# Mutating a nanobody against an EthD domain-containing protein

The target is an EthD domain-containing protein from Aspergillaceae.

Target sequence: MPFKILLKATRLPDTSPSTFKSRLESHIDLVKRLTGPDFPLSHRRSYINRPTTPSAEGTYPTTVLLGQQSDFSFDSIAELTFEDEAAFERFQKRVMEPEIAKLIQEDENGWSDREKLGIVVLGEVRETRR

Starting nanobody, numbered sequentially rather than by an antibody scheme: QVQLAESGGGLVQAGGSLRLSCAASGRTGSITFMGWFRQAPGKERDFVAGIRIWTGIIYYADSVKGRFTITRDNYKNTLYLQMDSLKPEDTAVYYCKGTTANIKRGRNEDVWGQGTLVTVSS

Here is the predicted structure of the unmutated complex.
């Protein structure tokens, strides 16, 4: 049974959306190198669409179709898919090894708001197609 | 299926130091948080310090900042609390808490150790 988690990540206040995207993409490459065969089968990232140029107030608001700007304060979601729960546990153990954890956490400094990182287990995934 | 065992408590004079240990056993890979709480006589358990396992972010209560330090040994699944510059007000039973993700039951579960007494004499 595939095992899936969802990550919600937020940029630091002084980080532009484009810098956040660039740094997160390189960060995932680093995590892949550090974890090798324990890396998930799939690591799928979706980024909130934000302007390249800040507003007069220095913000990067998204286009909200329904809701408030504050409902979309995060900058990305990622869906990680593993073969099973045991595969996820191997990944978790690998990223928590002291030397690897240090490298991962150091690479996050300066662009990612780790206080706002959210991680949750996804349940059953269903899809309807036309 | 996680058990926590504290050790390292004792009697120490004000200004002294102690190091507490919390050894986790069982399904330790499911732990998402580990931390220390303390309970003085007649009081509720108060947060002292803790670590979010995924991010490595460490939190301290204001009353212990600069005096207490958390470290963790992932290979031994052990959380340490170094307590320096101890005050009589630090006298309490210190409890280790772990929060686990129980995927089969679809919930987070808290587990507590039995506690270790720290007495700081003036």
């Amino acid at each position: 049974m595939p095992f899936k988690i969802l990550l919600k990540a937020t940029r630091l206040p002084d980080t532009s959306p484009s810098t956040f995207k660039s740094r997160l993409e390189s960060h995932i490459d680093l995590v892949k190198r550090l974890t090798g065969p324990d890396f998930p089968l799939s690591h799928r990232r979706s980024y909130i669409n934000r302007p390249t140029t800040p507003s007069a107030e220095g913000t990067y608001p998204t286009t909200v179709l329904l809701g408030q700007q504050s409902d979309f304060s995060f900058d990305s979601i990622a869906e990680l898919t593993f073969e099973d729960e045991a595969a996820f546990e191997r990944f978790q153990k690998r990223v928590m090894e002291p030397e690897i954890a240090k490298l991962i956490q150091e690479d996050e400094n300066g662009w990612s708001d780790r206080e706002k990182l959210g991680i949750v287990v996804l349940g059953e995934v269903r899809e309807t197609r036309r | 299926q996680v058990q926590l065992a504290e050790s390292g408590g004792g009697l120490v004079q004000a200004g002294g130091s102690l190091r507490l240990s919390c050894a986790a056993s069982g399904r330790t890979g499911s732990i998402t948080f580990m931390g220390w709480f303390r309970q003085a006589p007649g009081k509720e358990r108060d947060f002292v310090a803790g670590i979010r396992i995924w991010t490595g972010i460490i939190y301290y209560a204001d009353s212990v900042k600069g005096r207490f330090t958390i470290t963790r040994d992932n290979y031994k699944n052990t959380l340490y609390l170094q307590m320096d510059s101890l005050k009589p007000e630090d006298t309490a039973v210190y409890y280790c808490k772990g929060t686990t993700a129980n995927i089969k039951r679809g919930r987070n579960e808290d587990v507590w150790g039995q506690g270790t007494l720290v007495t700081v004499s003036s």

Every structure and outcome here is a computed prediction, and none has been measured in an experiment.

## T32V+I53A

T32V+I53A has the advantage over the starting nanobody in predicted binding. Position 32, in the binder's CDR1 loop, has no lasting contact with the target as either threonine or valine. In CDR2, I53 rests against target M96, which the smaller alanine only grazes.

A reduced contact does not explain the gain, and since the mutations arrive together, neither can take the credit alone. Both are carried forward in the working design, against which the next variant is judged.

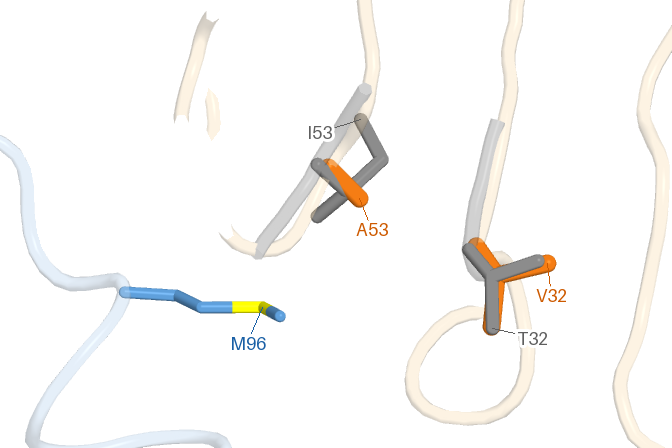
T32V+I53A and target M96, with old side chains in gray, new ones in orange and the target residue in blue. The close-ups each come from a single predicted structure, whose polar contacts are dashed; some don't hold up in repeat predictions, and the text doesn't count them.

## T55Q

For the T55Q variant, predicted binding strength drops sharply. T55, in CDR2, makes backbone hydrogen bonds to target Q105 and R114. Glutamine keeps the bond to R114, loses the one to Q105 and leans on target L117.

Its neighbors shift too: binder W54 trades target M96 for F91, and binder I57 lets go of target E115. The longer side chain may unsettle the way the loop sits. T55 stays.

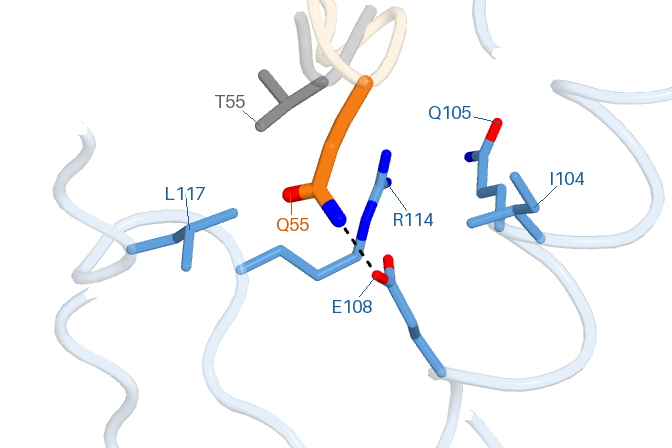
T55Q among target I104, Q105, E108, R114 and L117.

## Y59N

After Y59N, the binder is predicted to bind about as before. Y59, in CDR2, only brushes target E115, and asparagine has no stable contact at all. Meanwhile, binder R52 gains a salt bridge to E115. Either the ring contributes little or the new bridge makes up for it. The working design keeps Y59.

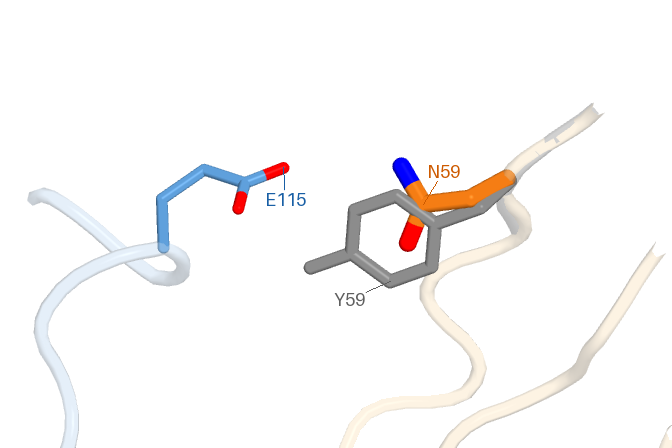
Y59N beside target E115.

## G106A

Between G106A and the working design, predicted binding favors the variant. This CDR3 position has no persistent contact with the target before or after, so contacts do not explain the result. Alanine allows fewer backbone shapes than glycine and might steady the loop, though that is conjecture. G106A joins the working design.

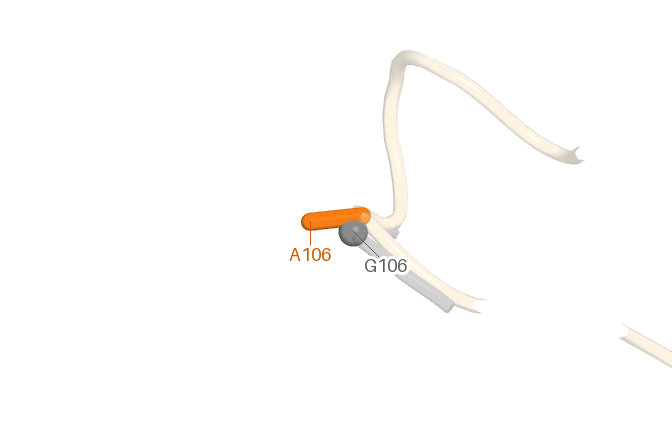
G106A, with no target residue near enough to be drawn.

## G29L

With G29L, the computed strength of binding grows. G29, in CDR1, makes only glancing contact with target Q92. Leucine lies against E89, Q92 and K93 on a target helix and makes a backbone hydrogen bond to Q92, although binder W54 loses contact with target V95.

These helix residues have polar tips, but their stems are hydrocarbon. Leucine probably helps by covering those stems, which glycine has no side chain to do. G29L is carried forward.

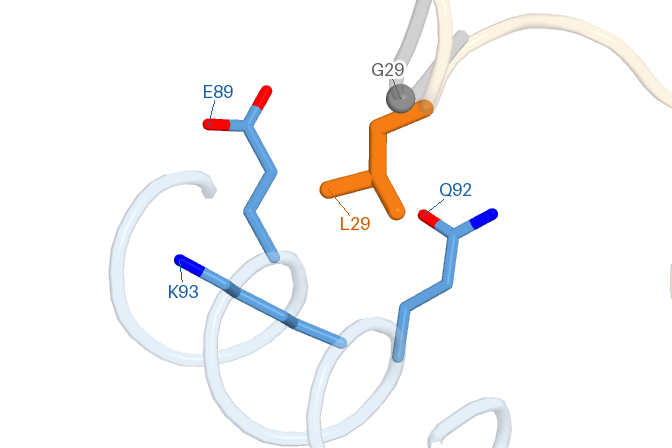
G29L with target E89, Q92 and K93.

## T55Y

After T55Y, the binder is expected to bind far more loosely. Tyrosine reaches target Q105, E108, R114 and L117 and hydrogen-bonds to E108. However, threonine's backbone bond to R114 disappears, and binder L29 no longer packs against target Q92.

As with glutamine, a larger residue here makes local contacts while others are lost, suggesting that the binder has to shift to make room. T55 remains.

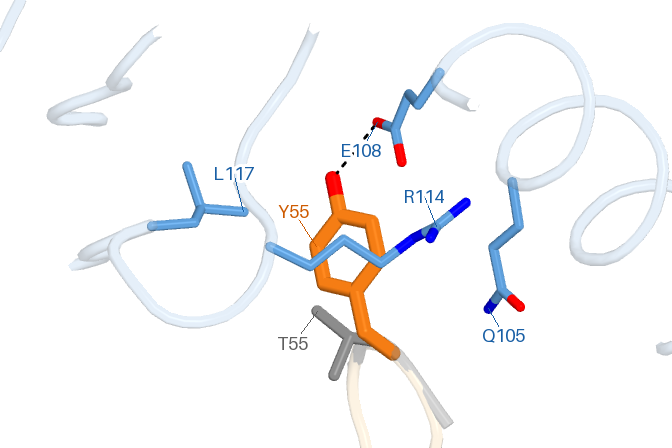
T55Y among target Q105, E108, R114 and L117.

## I57E

Set against I57E, the working design has the advantage in predicted binding. I57, in CDR2, sits against target R114 and E115. Glutamate stays on R114 and forms a salt bridge with it, but loses E115. Elsewhere, binder R52 gains a hydrogen bond to the backbone of target L117, while binder T55 loses its backbone bond to R114.

An exposed salt bridge may not repay those losses, particularly with the negative charge of E115 close by. I57 is kept.

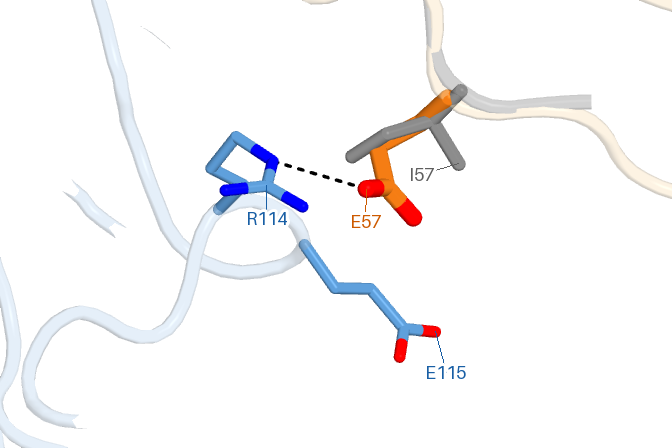
I57E beside target R114 and E115.

## A53W+W54F

For A53W+W54F, modelled binding strength falls steeply. Tryptophan at binder position 53 presses on target M96, which alanine only skims. At 54, the original tryptophan contacts target F88, Q92 and I119, and phenylalanine exchanges F88 for V95. Framework N74 gains a hydrogen bond to the backbone of target M96, while binder L29 loses its packing against Q92.

Either added bulk at 53 or the lost aromatic contact at 54 could be responsible, and this variant cannot separate them. Neither mutation is kept.

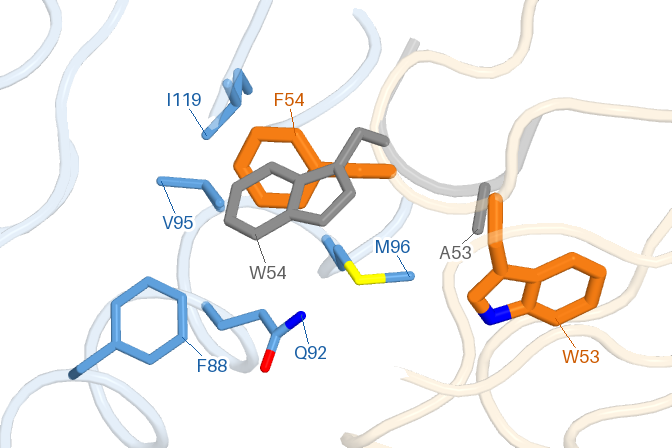
A53W+W54F with target F88, Q92, V95, M96 and I119.

## I103T

After I103T, the binder is expected to hold on about as well as before. I103, in CDR3, nestles against target F3 and E85. Threonine keeps the F3 contact and hydrogen-bonds to E85, and binder N74 picks up a bond to the backbone of target M96. Exchanging some nonpolar packing for polar contact looks like an even trade. The working design retains I103.

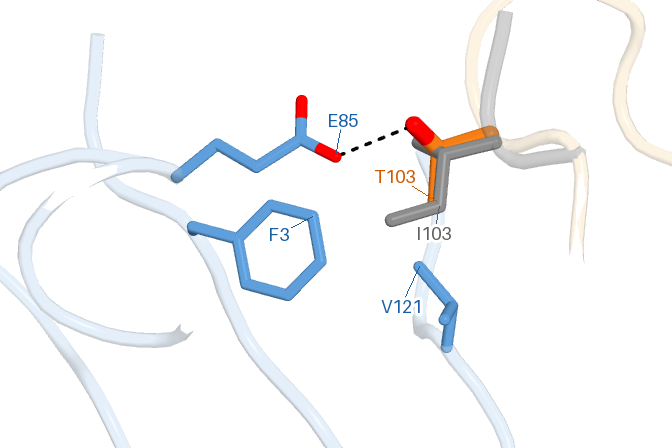
I103T with target F3, E85 and V121.

## W54Y

Comparing W54Y with the working design, predicted binding favors the working design by a wide margin. Tyrosine hydrogen-bonds to target Q92 and lies against Q92 and M96, but gives up tryptophan's contacts with target F88 and I119.

This time position 54 changes alone. Tryptophan's broad double ring probably spans a hydrophobic patch that a single ring cannot, which also fits phenylalanine's loss of F88. W54 stays.

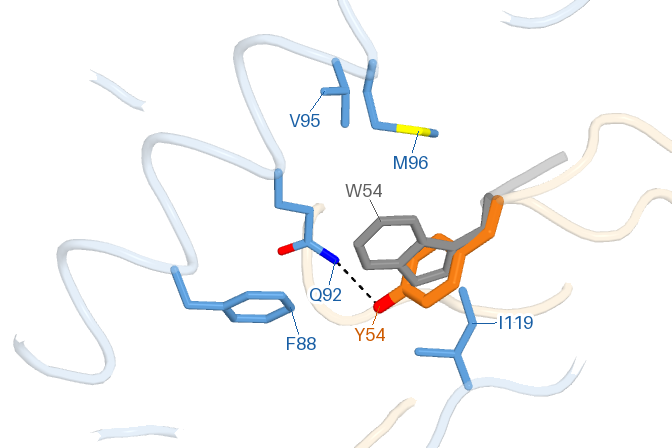
W54Y among target F88, Q92, V95, M96 and I119.

## T55S+Y59F

For the T55S+Y59F variant, predicted binding weakens. Serine preserves the backbone hydrogen bond from binder position 55 to target R114, while phenylalanine at 59 loses tyrosine's faint touch on target E115.

Such small contact changes explain little. The tolerance for Y59N hints that threonine's missing methyl group matters, perhaps for loop shape, but neither mutation is tested alone. Both are dropped.

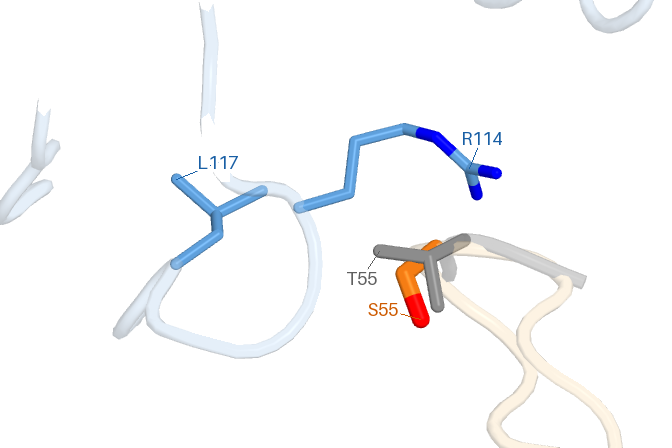
T55S beside target R114 and L117.

## L29F

After L29F, the binder is predicted to bind more loosely. Phenylalanine keeps leucine's contacts with target E89 and K93 and its backbone hydrogen bond to Q92, but no longer packs against Q92. A flat, rigid ring seems to follow this helix less well than a branched chain, so hydrophobicity alone is probably not enough. L29 remains.

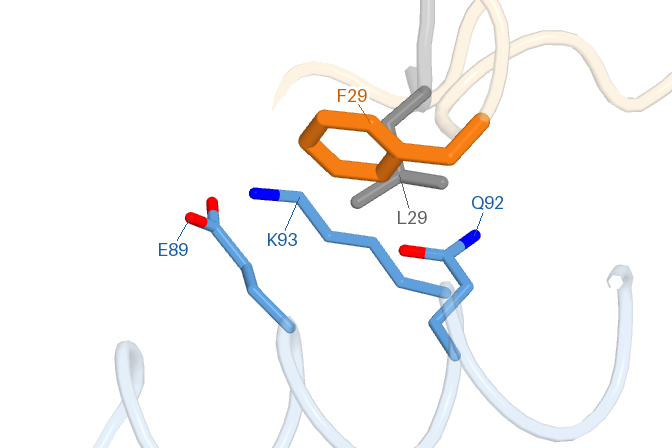
L29F with target E89, Q92 and K93.

## L29E

L29E loses to the working design in computed binding. The backbone hydrogen bond to target Q92 survives, but the packing against E89, Q92 and K93 is gone. Binder W54 regains target V95.

Glutamate might in principle pair with target K93, yet no salt bridge appears. Its preference for water, or repulsion from target E89, may keep it off the helix. Leucine is kept.

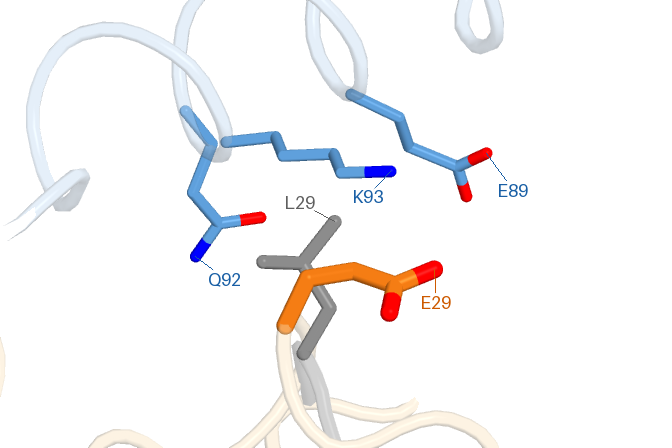
L29E with target E89, Q92 and K93.

## I103Y

With I103Y, predicted binding strength holds about steady. Tyrosine keeps isoleucine's contacts with target F3 and E85 and extends to F88 and V121. The wider reach brings no clear benefit, and the contacts do not reveal why. Since threonine also ties, this position appears tolerant of both size and polarity. I103 stays.

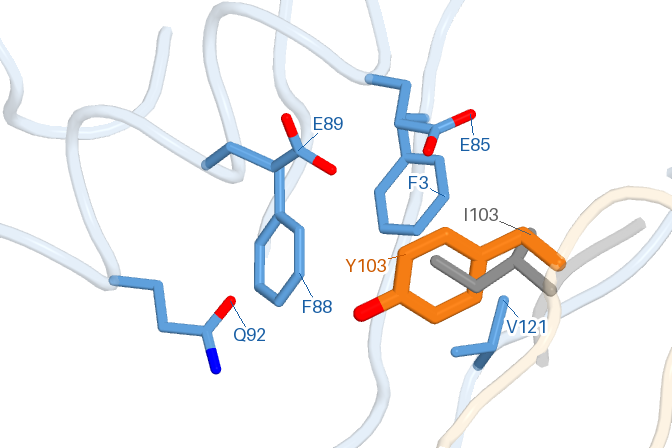
I103Y among target F3, E85, F88, E89, Q92 and V121.

## R52Y

After R52Y, the binder is expected to bind much as it did. R52, in CDR2, hydrogen-bonds to the backbone of target E115, whereas tyrosine finds no lasting partner. The arginine's contacts vary from one variant to another, which suggests a mobile side chain that contributes little. The mutation is not adopted.

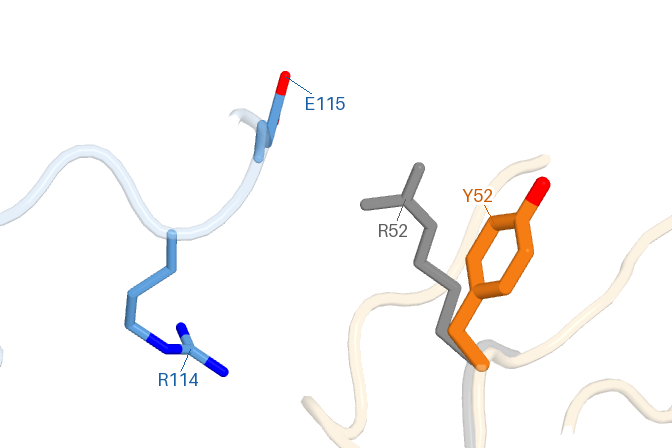
R52Y beside target R114 and E115.

## The final design

The best design overall is G29L+T32V+I53A+G106A. Its predicted binding is far better than the starting nanobody's, and its interface is modelled with moderate confidence.

Final sequence: QVQLAESGGGLVQAGGSLRLSCAASGRTLSIVFMGWFRQAPGKERDFVAGIRAWTGIIYYADSVKGRFTITRDNYKNTLYLQMDSLKPEDTAVYYCKGTTANIKRARNEDVWGQGTLVTVSS

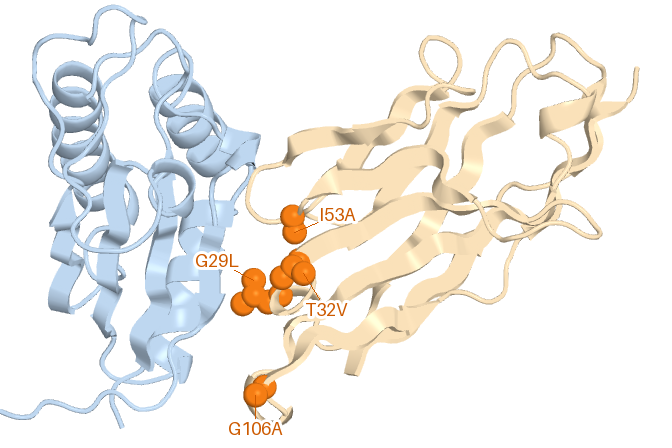
The final complex, with the target in pale blue, the binder in pale orange and the side chains of G29L+T32V+I53A+G106A as orange spheres.

## What this target wants from a binder

The predictions favor a close fit from CDR1 and CDR2. At binder position 29, they prefer leucine, lying along target E89, Q92 and K93, over glycine, phenylalanine or glutamate. In CDR2, they favor tryptophan at 54 against target F88, Q92 and I119, a compact threonine at 55 with its backbone bond to target R114, and a nonpolar isoleucine at 57 across target R114 and E115.

Binder R27 forms a salt bridge with target E89, and framework Y75 rests on target P98, but neither is mutated, so their importance is untested. Binder positions 52, 59 and 103 accept the single mutations tried with little predicted change. A106 and the V32 and A53 pair are favored despite little or no direct contact.

Above all, the predictions argue against a smaller ring at binder position 54 or a larger side chain at 55, and they also disfavor negative charge at 29 or 57. In these models, a new hydrogen bond or salt bridge does not appear to be worth disturbing the fit at 29, 54, 55 and 57.